A nanobody against a plasmid stabilization system protein

The target is a plasmid stabilization system protein from Planctomycetota, or possibly one domain of it. The binding site is mostly helical and mixes hydrophobic side chains with acidic ones.

Target sequence: MWQLSYRPEVEDDLFDAVAWYDDKRLGLGDEFLLEFMAGIQRIRDNPLLFAVATNGLRPCRLKRFSFLIHFDVDGNDILVVALMGGGRDDSGFVHRNG

Starting nanobody sequence: EVQLVESGGGVVQPGRSLRLSCAASGFEVELRNMHWVRQAPGKGLEWIGNIYPLGRTNYNPSLKSLVTISRDDSTNTLYLQMNSLRAEDTAIYYCARTPLRLLRSTNIGDFDSWGKGTLVTVSS

The predicted pose of the binder on its target:
């Protein structure tokens, strides 16, 4: 029913976070990646449970890490726009949804 | 234990197509940068291409029109589709994995797990 896709920038968002955590502790990047995929699954299962923020995107917070998956819903389409650390300014990624 | 097992090799005629499989265990293929590499008789290793965790593929420019990499996450299997096979495509074909610390890398020297390979012979 839902069709989920990613902005191309999300791949680098993910790679940067994974590398950063794995540099902090070997294996922590793998845990981060698993949490990201779990977050994607929560979005895929019921994207409308996530409220629309003031920037027009819906945030999904990772359970073990201070990161947000920012996504949009248009019709049956889910577009993952960004994966960013909590408290980051959103000016760097809101344009991705356009 | 991490294992990669290639299959689907054999003797094929020039011009035909062949799909190779790489069954993975001990990790999930969707969570790693996965690669195909080949080694023709008497030659060095040649990187064919990869697939990143979010599904983007990248190919050796010399092979780009002849190959397609895909995966099936539900069966934890990586695939290499090869078309219009030529005699110079005769090689042992390997699948391999990049370690998480080097998730972006396509440098063969960075791969941390390899299969034993499957032989493809293109011969009339």
């Amino acid at each position: 029913m839902w069709q989920l896709s990613y902005r191309p920038e999300v791949e680098d968002d993910l790679f940067d976070a994974v590398a950063w955590y794995d540099d902090k502790r070997l294996g922590l990047g793998d845990e981060f990646l698993l949490e990201f995929m779990a977050g994607i699954q929560r979005i895929r299962d019921n994207p409308l449970l996530f409220a629309v923020a003031t920037n027009g995107l819906r945030p999904c917070r990772l359970k073990r890490f201070s990161f947000l998956i920012h996504f949009d819903v248009d019709g049956n389409d889910i577009l993952v726009v960004a994966l960013m650390g909590g408290g980051r300014d959103d000016s760097g990624f809101v344009h991705r949804n356009g | 234990e991490v294992q990669l097992v290639e299959s689907g090799g054999g003797v094929v005629q020039p011009g035909r197509s062949l799909r190779l499989s790489c069954a993975a265990s001990g990790f999930e293929v969707e969570l790693r940068n996965m690669h195909w590499v080949r080694q023709a008789p008497g030659k060095g290793l040649e990187w064919i291409g990869n697939i990143y965790p979010l599904g983007r593929t990248n190919y050796n420019p010399s092979l780009k029109s002849l190959v397609t990499i895909s995966r099936d996450d539900s069966t934890n299997t990586l695939y290499l589709q090869m078309n219009s096979l030529r005699a110079e495509d005769t090689a042992i074909y390997y699948c391999a994995r990049t370690p998480l610390r080097l998730l972006r890398s396509t440098n063969i020297g960075d791969f941390d797990s390899w299969g034993k390979g499957t032989l493809v012979t293109v011969s009339s």

Residues are numbered sequentially along each chain, without an antibody numbering scheme. At the start, the nanobody's first binding loop, CDR1, meets target Asp30, Leu33, Leu34 and Met37. CDR2 lies against target Tyr6, Val10, Glu11, Leu14 and Phe15, while CDR3 reaches from target Asp12 across to Asp30. All structures and outcomes described here come from computation, not from experiment. Each new design is made from the best one so far, called the working design, and is compared with it.

1. Swapping binder arginine 104 to tyrosine has an unfavorable predicted effect on binding. In CDR3, Arg104 forms salt bridges with target Asp12 and Asp16 and rests against Phe15, whereas the tyrosine finds no lasting contact. CDR2 also adjusts, gaining backbone hydrogen bonds to target Glu11 but losing its salt bridge there and the contact of binder Pro53 with target Phe15. A neutral ring appears to be a poor substitute for a positive charge beside two carboxylates. The starting sequence remains the working design.

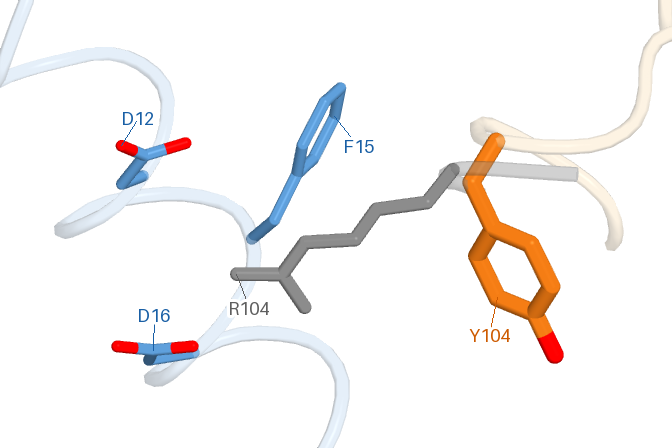
Arginine 104 to tyrosine beside target Asp12, Phe15 and Asp16, with the old side chain in gray, the new one in orange and target residues in blue. These views use one predicted model apiece and draw its polar contacts as dashes; the discussion ignores those that don't recur across predictions.

2. Relative to the working design, swapping leucine 31 to isoleucine and leucine 54 to tyrosine is predicted to make a far poorer binder. Leu31 in CDR1 ordinarily lies against target Leu33, Leu34 and Met37, and Leu54 in CDR2 nestles among target Tyr6, Val10, Glu11 and Leu14. The altered nanobody cannot be placed reliably on the target, so its contacts are unknown. Either the shifted branch of isoleucine or the bulk of tyrosine might spoil a close fit. Both leucines stay.

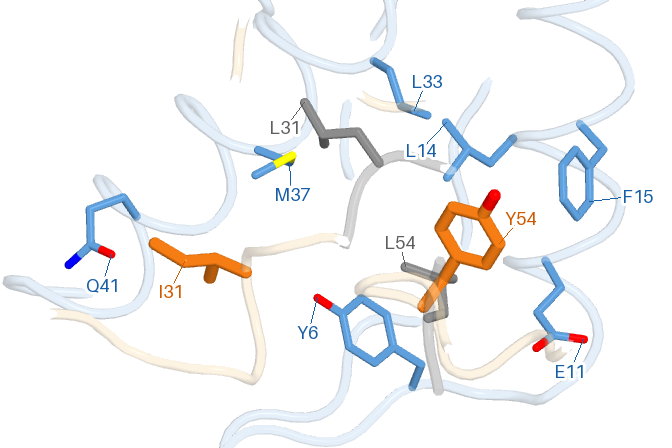
Leucine 31 to isoleucine and leucine 54 to tyrosine, with target residues including Tyr6, Glu11, Leu14, Leu33 and Met37.

3. After a swap of binder leucine 100 to valine, the predicted affinity is higher. The leucine, in CDR3, touches target Val18, Gly29 and Asp30, while the valine keeps only Asp30. The contacts alone do not explain the gain, though a shorter side chain that branches at its beta carbon may fit with less strain. Val100 enters the working design.

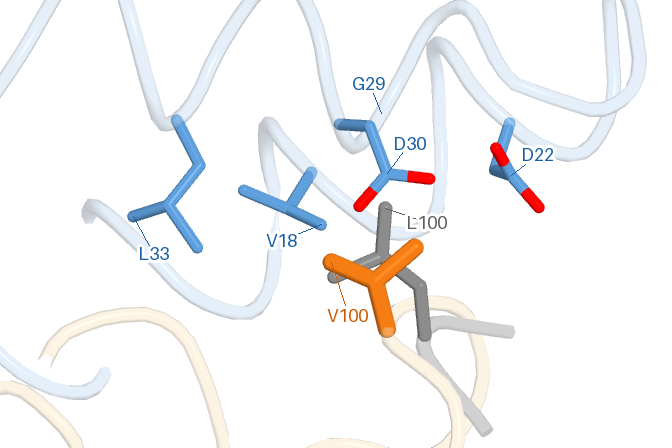
Leucine 100 to valine, with target Val18, Asp22, Gly29, Asp30 and Leu33.

4. If the binder's leucine 31 is swapped to methionine, it is expected to bind less strongly. Methionine still meets target Leu33 and Leu34 but loses Met37. Both side chains are hydrophobic, so the difference probably lies in shape, with branched leucine covering this patch better than a flexible, unbranched chain. Leu31 is kept.

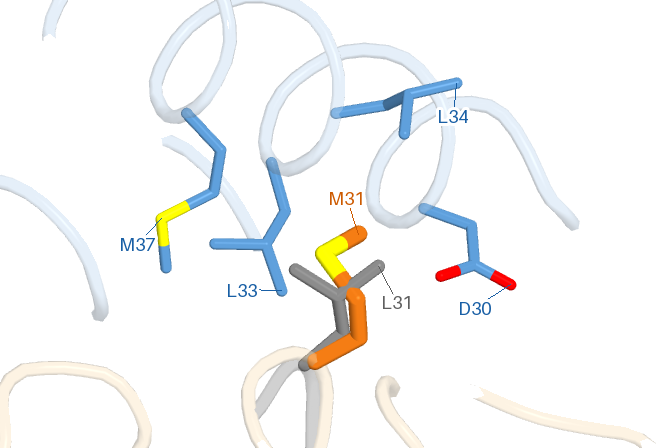
Leucine 31 to methionine, with target Asp30, Leu33, Leu34 and Met37.

5. Swapping binder valine 100 to leucine and arginine 101 to lysine has an unfavorable computed effect on binding. Leu100 regains target Val18 and keeps Asp30, but Lys101 only grazes target Asp22, against which the arginine rests. Design 3 already favors valine over leucine, so the lysine's share of the loss is uncertain. Neither swap is carried forward.

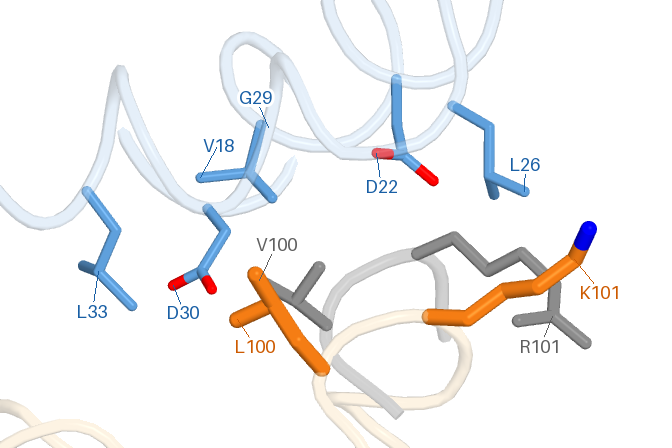
Valine 100 to leucine and arginine 101 to lysine, with target residues including Val18, Asp22, Leu26 and Asp30.

6. Compared with the working design, swapping the nanobody's glutamate 30 to isoleucine and valine 100 to threonine gives a better predicted binder. Threonine has much the same shape as valine but carries a hydroxyl. It keeps the contact with target Asp30, adds a hydrogen bond to it and also touches Gly29. Binder position 30, in CDR1, only brushes target Met37 before and after, although removing a negative charge near an acidic site could help. The credit cannot be divided, and both swaps join the working design.

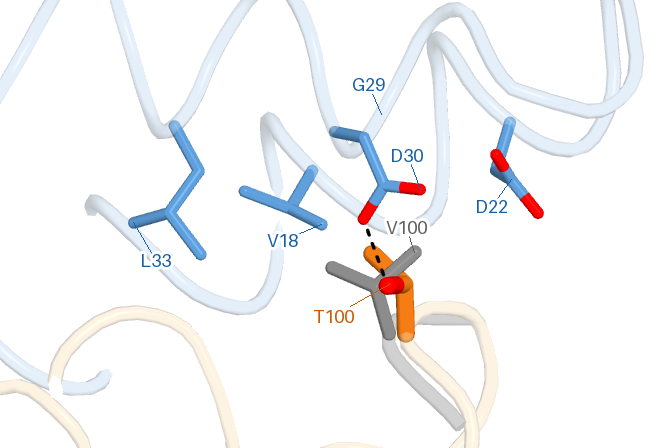
Valine 100 to threonine, with target Val18, Asp22, Gly29, Asp30 and Leu33.

7. After a swap of binder valine 29 to isoleucine, the modelled affinity is about the same. Neither residue at this CDR1 position keeps in contact with the target, so the extra carbon presumably has little to act on. The working design retains Val29.

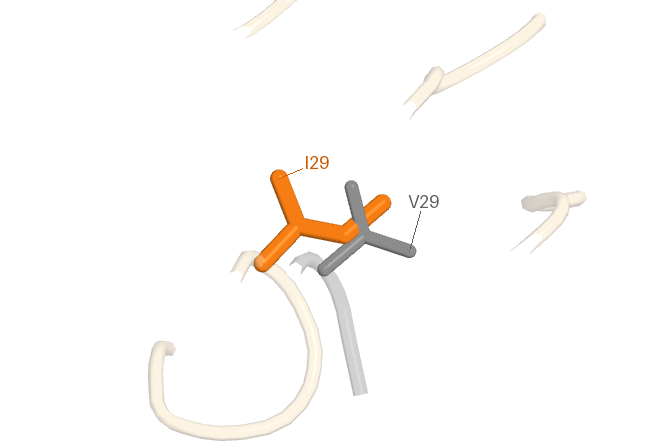
Valine 29 to isoleucine, with no target residue near enough to be drawn.

8. With leucine 54 swapped to serine and arginine 56 to lysine, the nanobody is expected to bind far less strongly. In the working design, Leu54 sits among target Tyr6, Val10, Glu11, Leu14 and Phe36, and its CDR2 neighbor Arg56 forms a salt bridge with Glu11. No dependable arrangement of the new complex emerges. Lysine preserves the charge, while small, polar serine gives up most of leucine's hydrophobic surface, making it the likelier cause, though an unproven one. Both swaps are dropped.

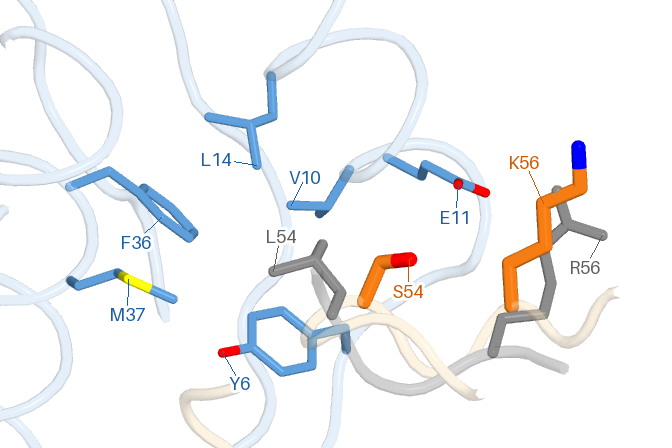
Leucine 54 to serine and arginine 56 to lysine, with target Tyr6, Val10, Glu11, Leu14, Phe36 and Met37.

9. The predicted effect on binding of swapping binder arginine 56 to lysine and threonine 100 to glycine is unfavorable. Lys56 touches target Glu11 without forming the salt bridge. Gly100 loses the threonine's contacts with target Gly29 and Asp30, including the hydrogen bond, and only skims Val18 and Asp22. New contacts from binder Ile30, Leu31 and Pro53 to target Met37, Asp30 and Leu33, respectively, apparently fail to compensate. Either swap could be responsible, and neither is kept.

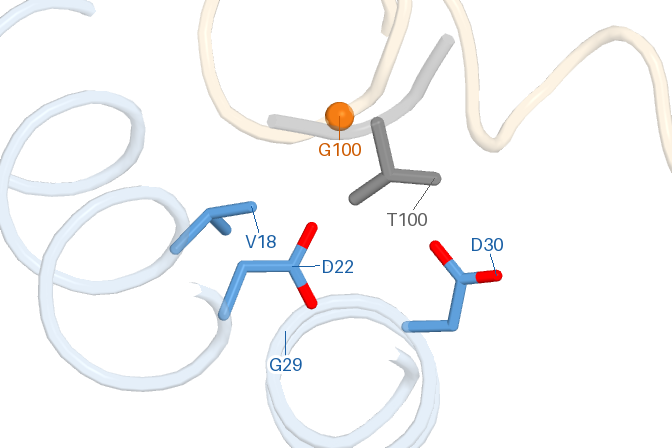
Threonine 100 to glycine, with target Val18, Asp22, Gly29 and Asp30.

10. Relative to the working design, swapping arginine 56 to glycine and arginine 104 to asparagine is computed to make a far poorer binder. The salt bridges to target Glu11, Asp12 and Asp16 all disappear, and Gly56 scarcely reaches Glu11. Asn104 still lies against target Phe15, though binder Pro53 no longer does. Losing charge pairing in two loops at once plausibly accounts for the size of the drop. Both arginines stay.

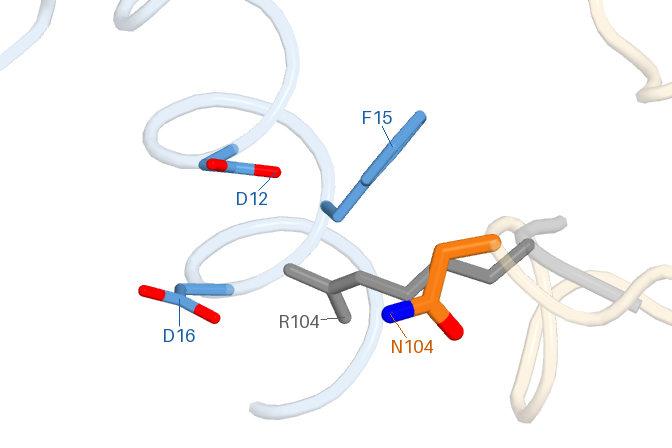
Arginine 104 to asparagine, with target Asp12, Phe15 and Asp16.

11. After swaps of binder asparagine 58 to serine and threonine 100 to valine, the predicted affinity is higher. Val100 gives up the hydrogen bond to target Asp30 but now touches Val18 and Asp22 as well as Gly29 and Asp30. Binder position 58, in CDR2, has no persistent target contact with either side chain. Broader packing may outweigh the hydrogen bond, or the serine may act indirectly through the shape of its loop, so valine is not shown to be better than threonine on its own. Both swaps enter the working design.

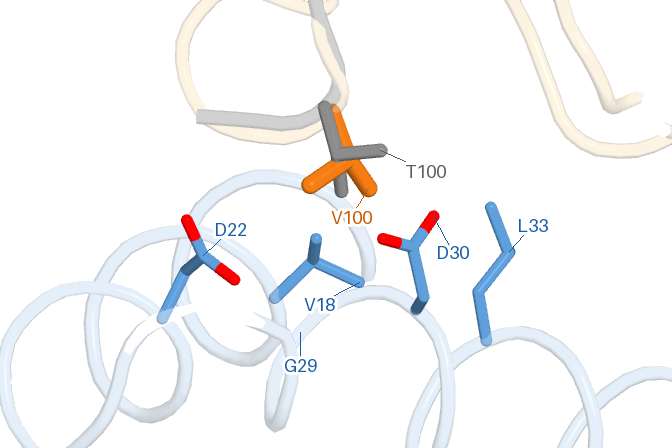
Threonine 100 to valine, with target Val18, Asp22, Gly29, Asp30 and Leu33.

12. If leucine 31 is swapped to methionine and leucine 103 to tryptophan, the nanobody is expected to bind far less strongly. Met31 again loses target Met37, this time picking up Asp30. In CDR3, Trp103 adds target Leu14 to the leucine's contacts with Phe15 and Val18. However, binder Tyr52 and Pro53 lose target Phe15, and binder Val100 loses target Val18. The large indole may displace its neighbors, compounding the cost of methionine seen in design 4. Neither swap is retained.

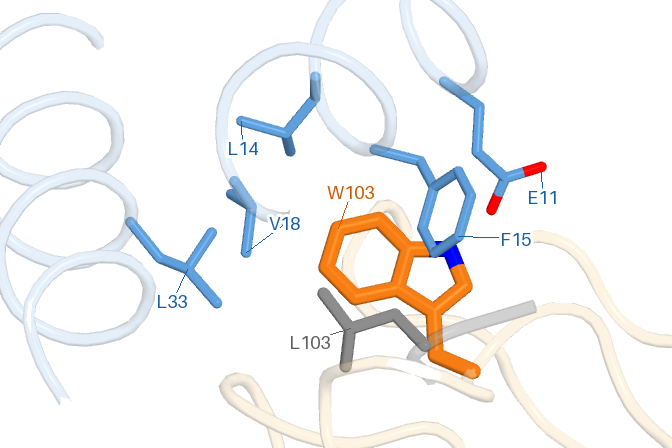
Leucine 103 to tryptophan, with target Glu11, Leu14, Phe15, Val18 and Leu33.

13. Swapping binder leucine 31 to phenylalanine and arginine 32 to glutamine has a strongly unfavorable predicted effect on binding. Phe31 keeps target Leu34 and Met37 but loses Leu33. Neutral Gln32 forfeits the arginine's salt bridge with target Asp30 and finds no stable partner, and binder Val100 loses target Asp22. CDR1 thus gives up both hydrophobic contact and charge pairing, and either loss may contribute. The working design is unchanged.

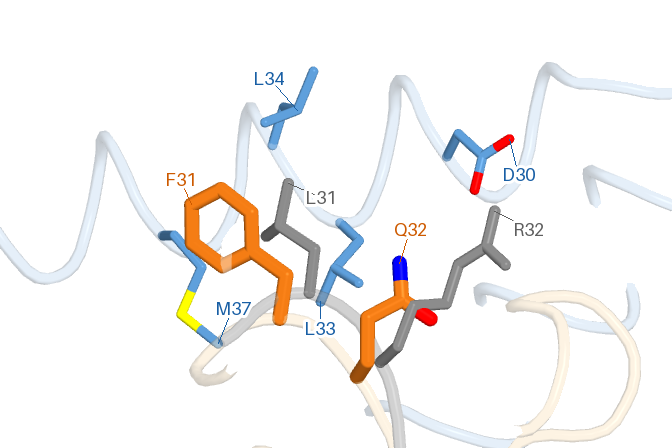
Leucine 31 to phenylalanine and arginine 32 to glutamine, with target Asp30, Leu33, Leu34 and Met37.

14. Compared with the working design, swapping leucine 103 to methionine is predicted to give a roughly equivalent binder. Methionine holds on to target Phe15 and lets go of Val18. This suggests that the position tolerates another hydrophobic side chain of similar size, and that its contact with Val18 is dispensable. With no clear gain, Leu103 stays.

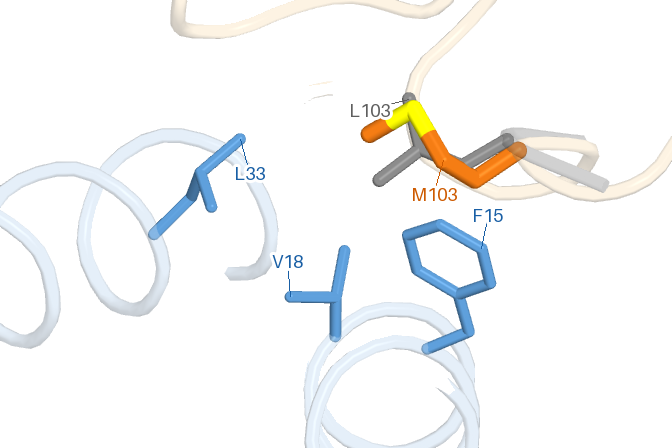
Leucine 103 to methionine, with target Phe15, Val18 and Leu33.

15. After a swap of binder arginine 56 to aspartate, the computed affinity is far lower. The salt bridge with target Glu11 gives way to two negative charges close together. This lone swap shows that position 56 matters in its own right, probably because attraction turns into repulsion. Arg56 is kept.

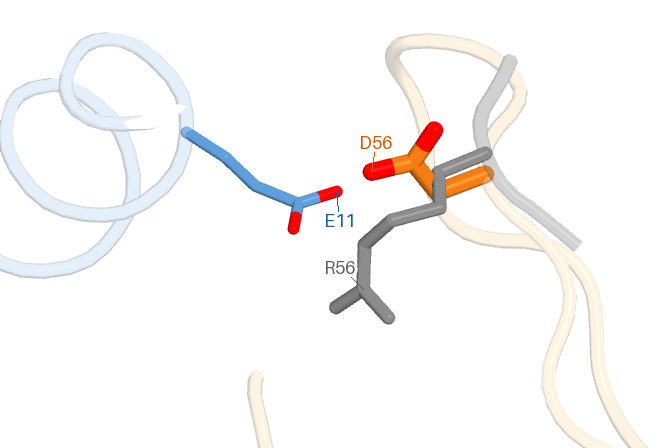
Arginine 56 to aspartate, with target Glu11.

16. With arginine 101 and arginine 104 both swapped to tyrosine, the nanobody is expected to bind far less strongly. Tyr101 makes only glancing contact with target Asp22, which binder Val100 also loses. Tyr104 lies against target Phe15 but cannot form the salt bridges to Asp12 and Asp16. The result agrees with design 1 and suggests that aromatic bulk cannot replace CDR3's positive charge on this acidic surface. Both swaps are discarded.

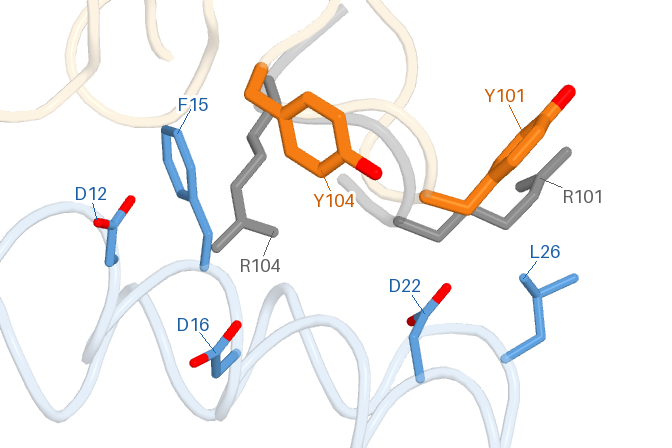
Arginine 101 to tyrosine and arginine 104 to tyrosine, with target Asp12, Phe15, Asp16, Asp22 and Leu26.

17. The modelled effect on binding of swapping binder leucine 31 to phenylalanine and valine 100 to lysine is strongly unfavorable. Phe31 touches target Leu33 and Leu34 but misses Met37. Lys100 forms a salt bridge with target Asp30 while losing Val18, Asp22 and Gly29, and binder Arg32 loses its own bridge to Asp30. The new ion pair therefore seems merely to replace an existing one, while packing shrinks at both swapped positions. Neither swap is adopted.

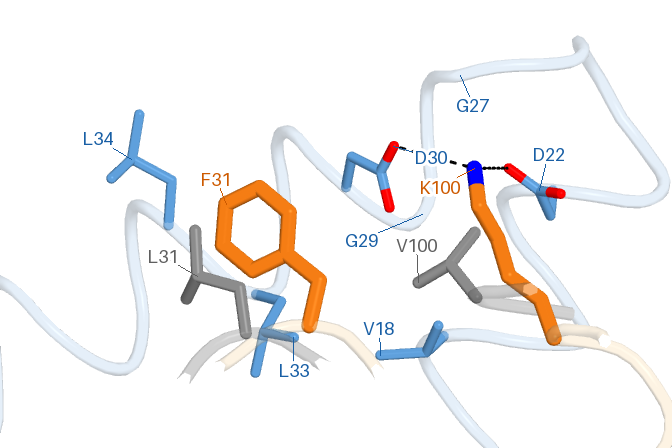
Leucine 31 to phenylalanine and valine 100 to lysine, with target residues including Val18, Asp22, Gly29, Asp30, Leu33 and Leu34.

The best design overall is design 11, which differs from the start by glutamate 30 to isoleucine, asparagine 58 to serine and leucine 100 to valine. It is predicted to bind far better than the starting nanobody, and its interface is modelled with confidence.

Final nanobody sequence: EVQLVESGGGVVQPGRSLRLSCAASGFEVILRNMHWVRQAPGKGLEWIGNIYPLGRTSYNPSLKSLVTISRDDSTNTLYLQMNSLRAEDTAIYYCARTPVRLLRSTNIGDFDSWGKGTLVTVSS

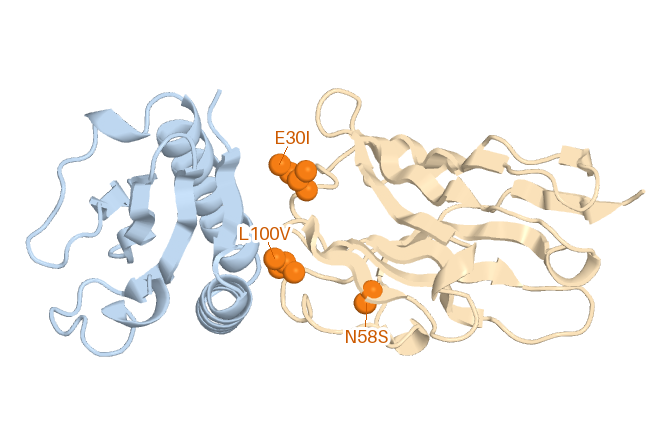
The whole final complex, with the target in pale blue, the binder in pale orange and the side chains that differ from the start as orange spheres.

Against this target, the predictions favor a binder that combines medium-sized hydrophobic side chains with well-placed arginines. Binder Leu31 covers target Leu33, Leu34 and Met37, and binder Leu54 fits among target Tyr6, Val10, Glu11, Leu14 and Phe36. Binder Tyr52, Pro53 and Leu103 gather around target Phe15, with methionine about as suitable at 103. The charge pairing comes from binder Arg32 with target Asp30, Arg56 with Glu11, and Arg104 with Asp12 and Asp16, while binder Arg101 rests against target Asp22.

At binder position 100, the predictions favor a compact, beta-branched residue, either valine or threonine. Binder Ile30 and Ser58 accompany predicted gains, but they make little or no target contact and neither is tested alone.

The clearest swaps to avoid, each unfavorable by itself in the predictions, are methionine at 31, aspartate at 56 and tyrosine at 104. Paired swaps argue more tentatively against other replacements of Leu31, Leu54 or the interface arginines, against tryptophan at 103, and against glycine or lysine at 100. An added contact is a poor guide to predicted binding when neighboring residues lose theirs.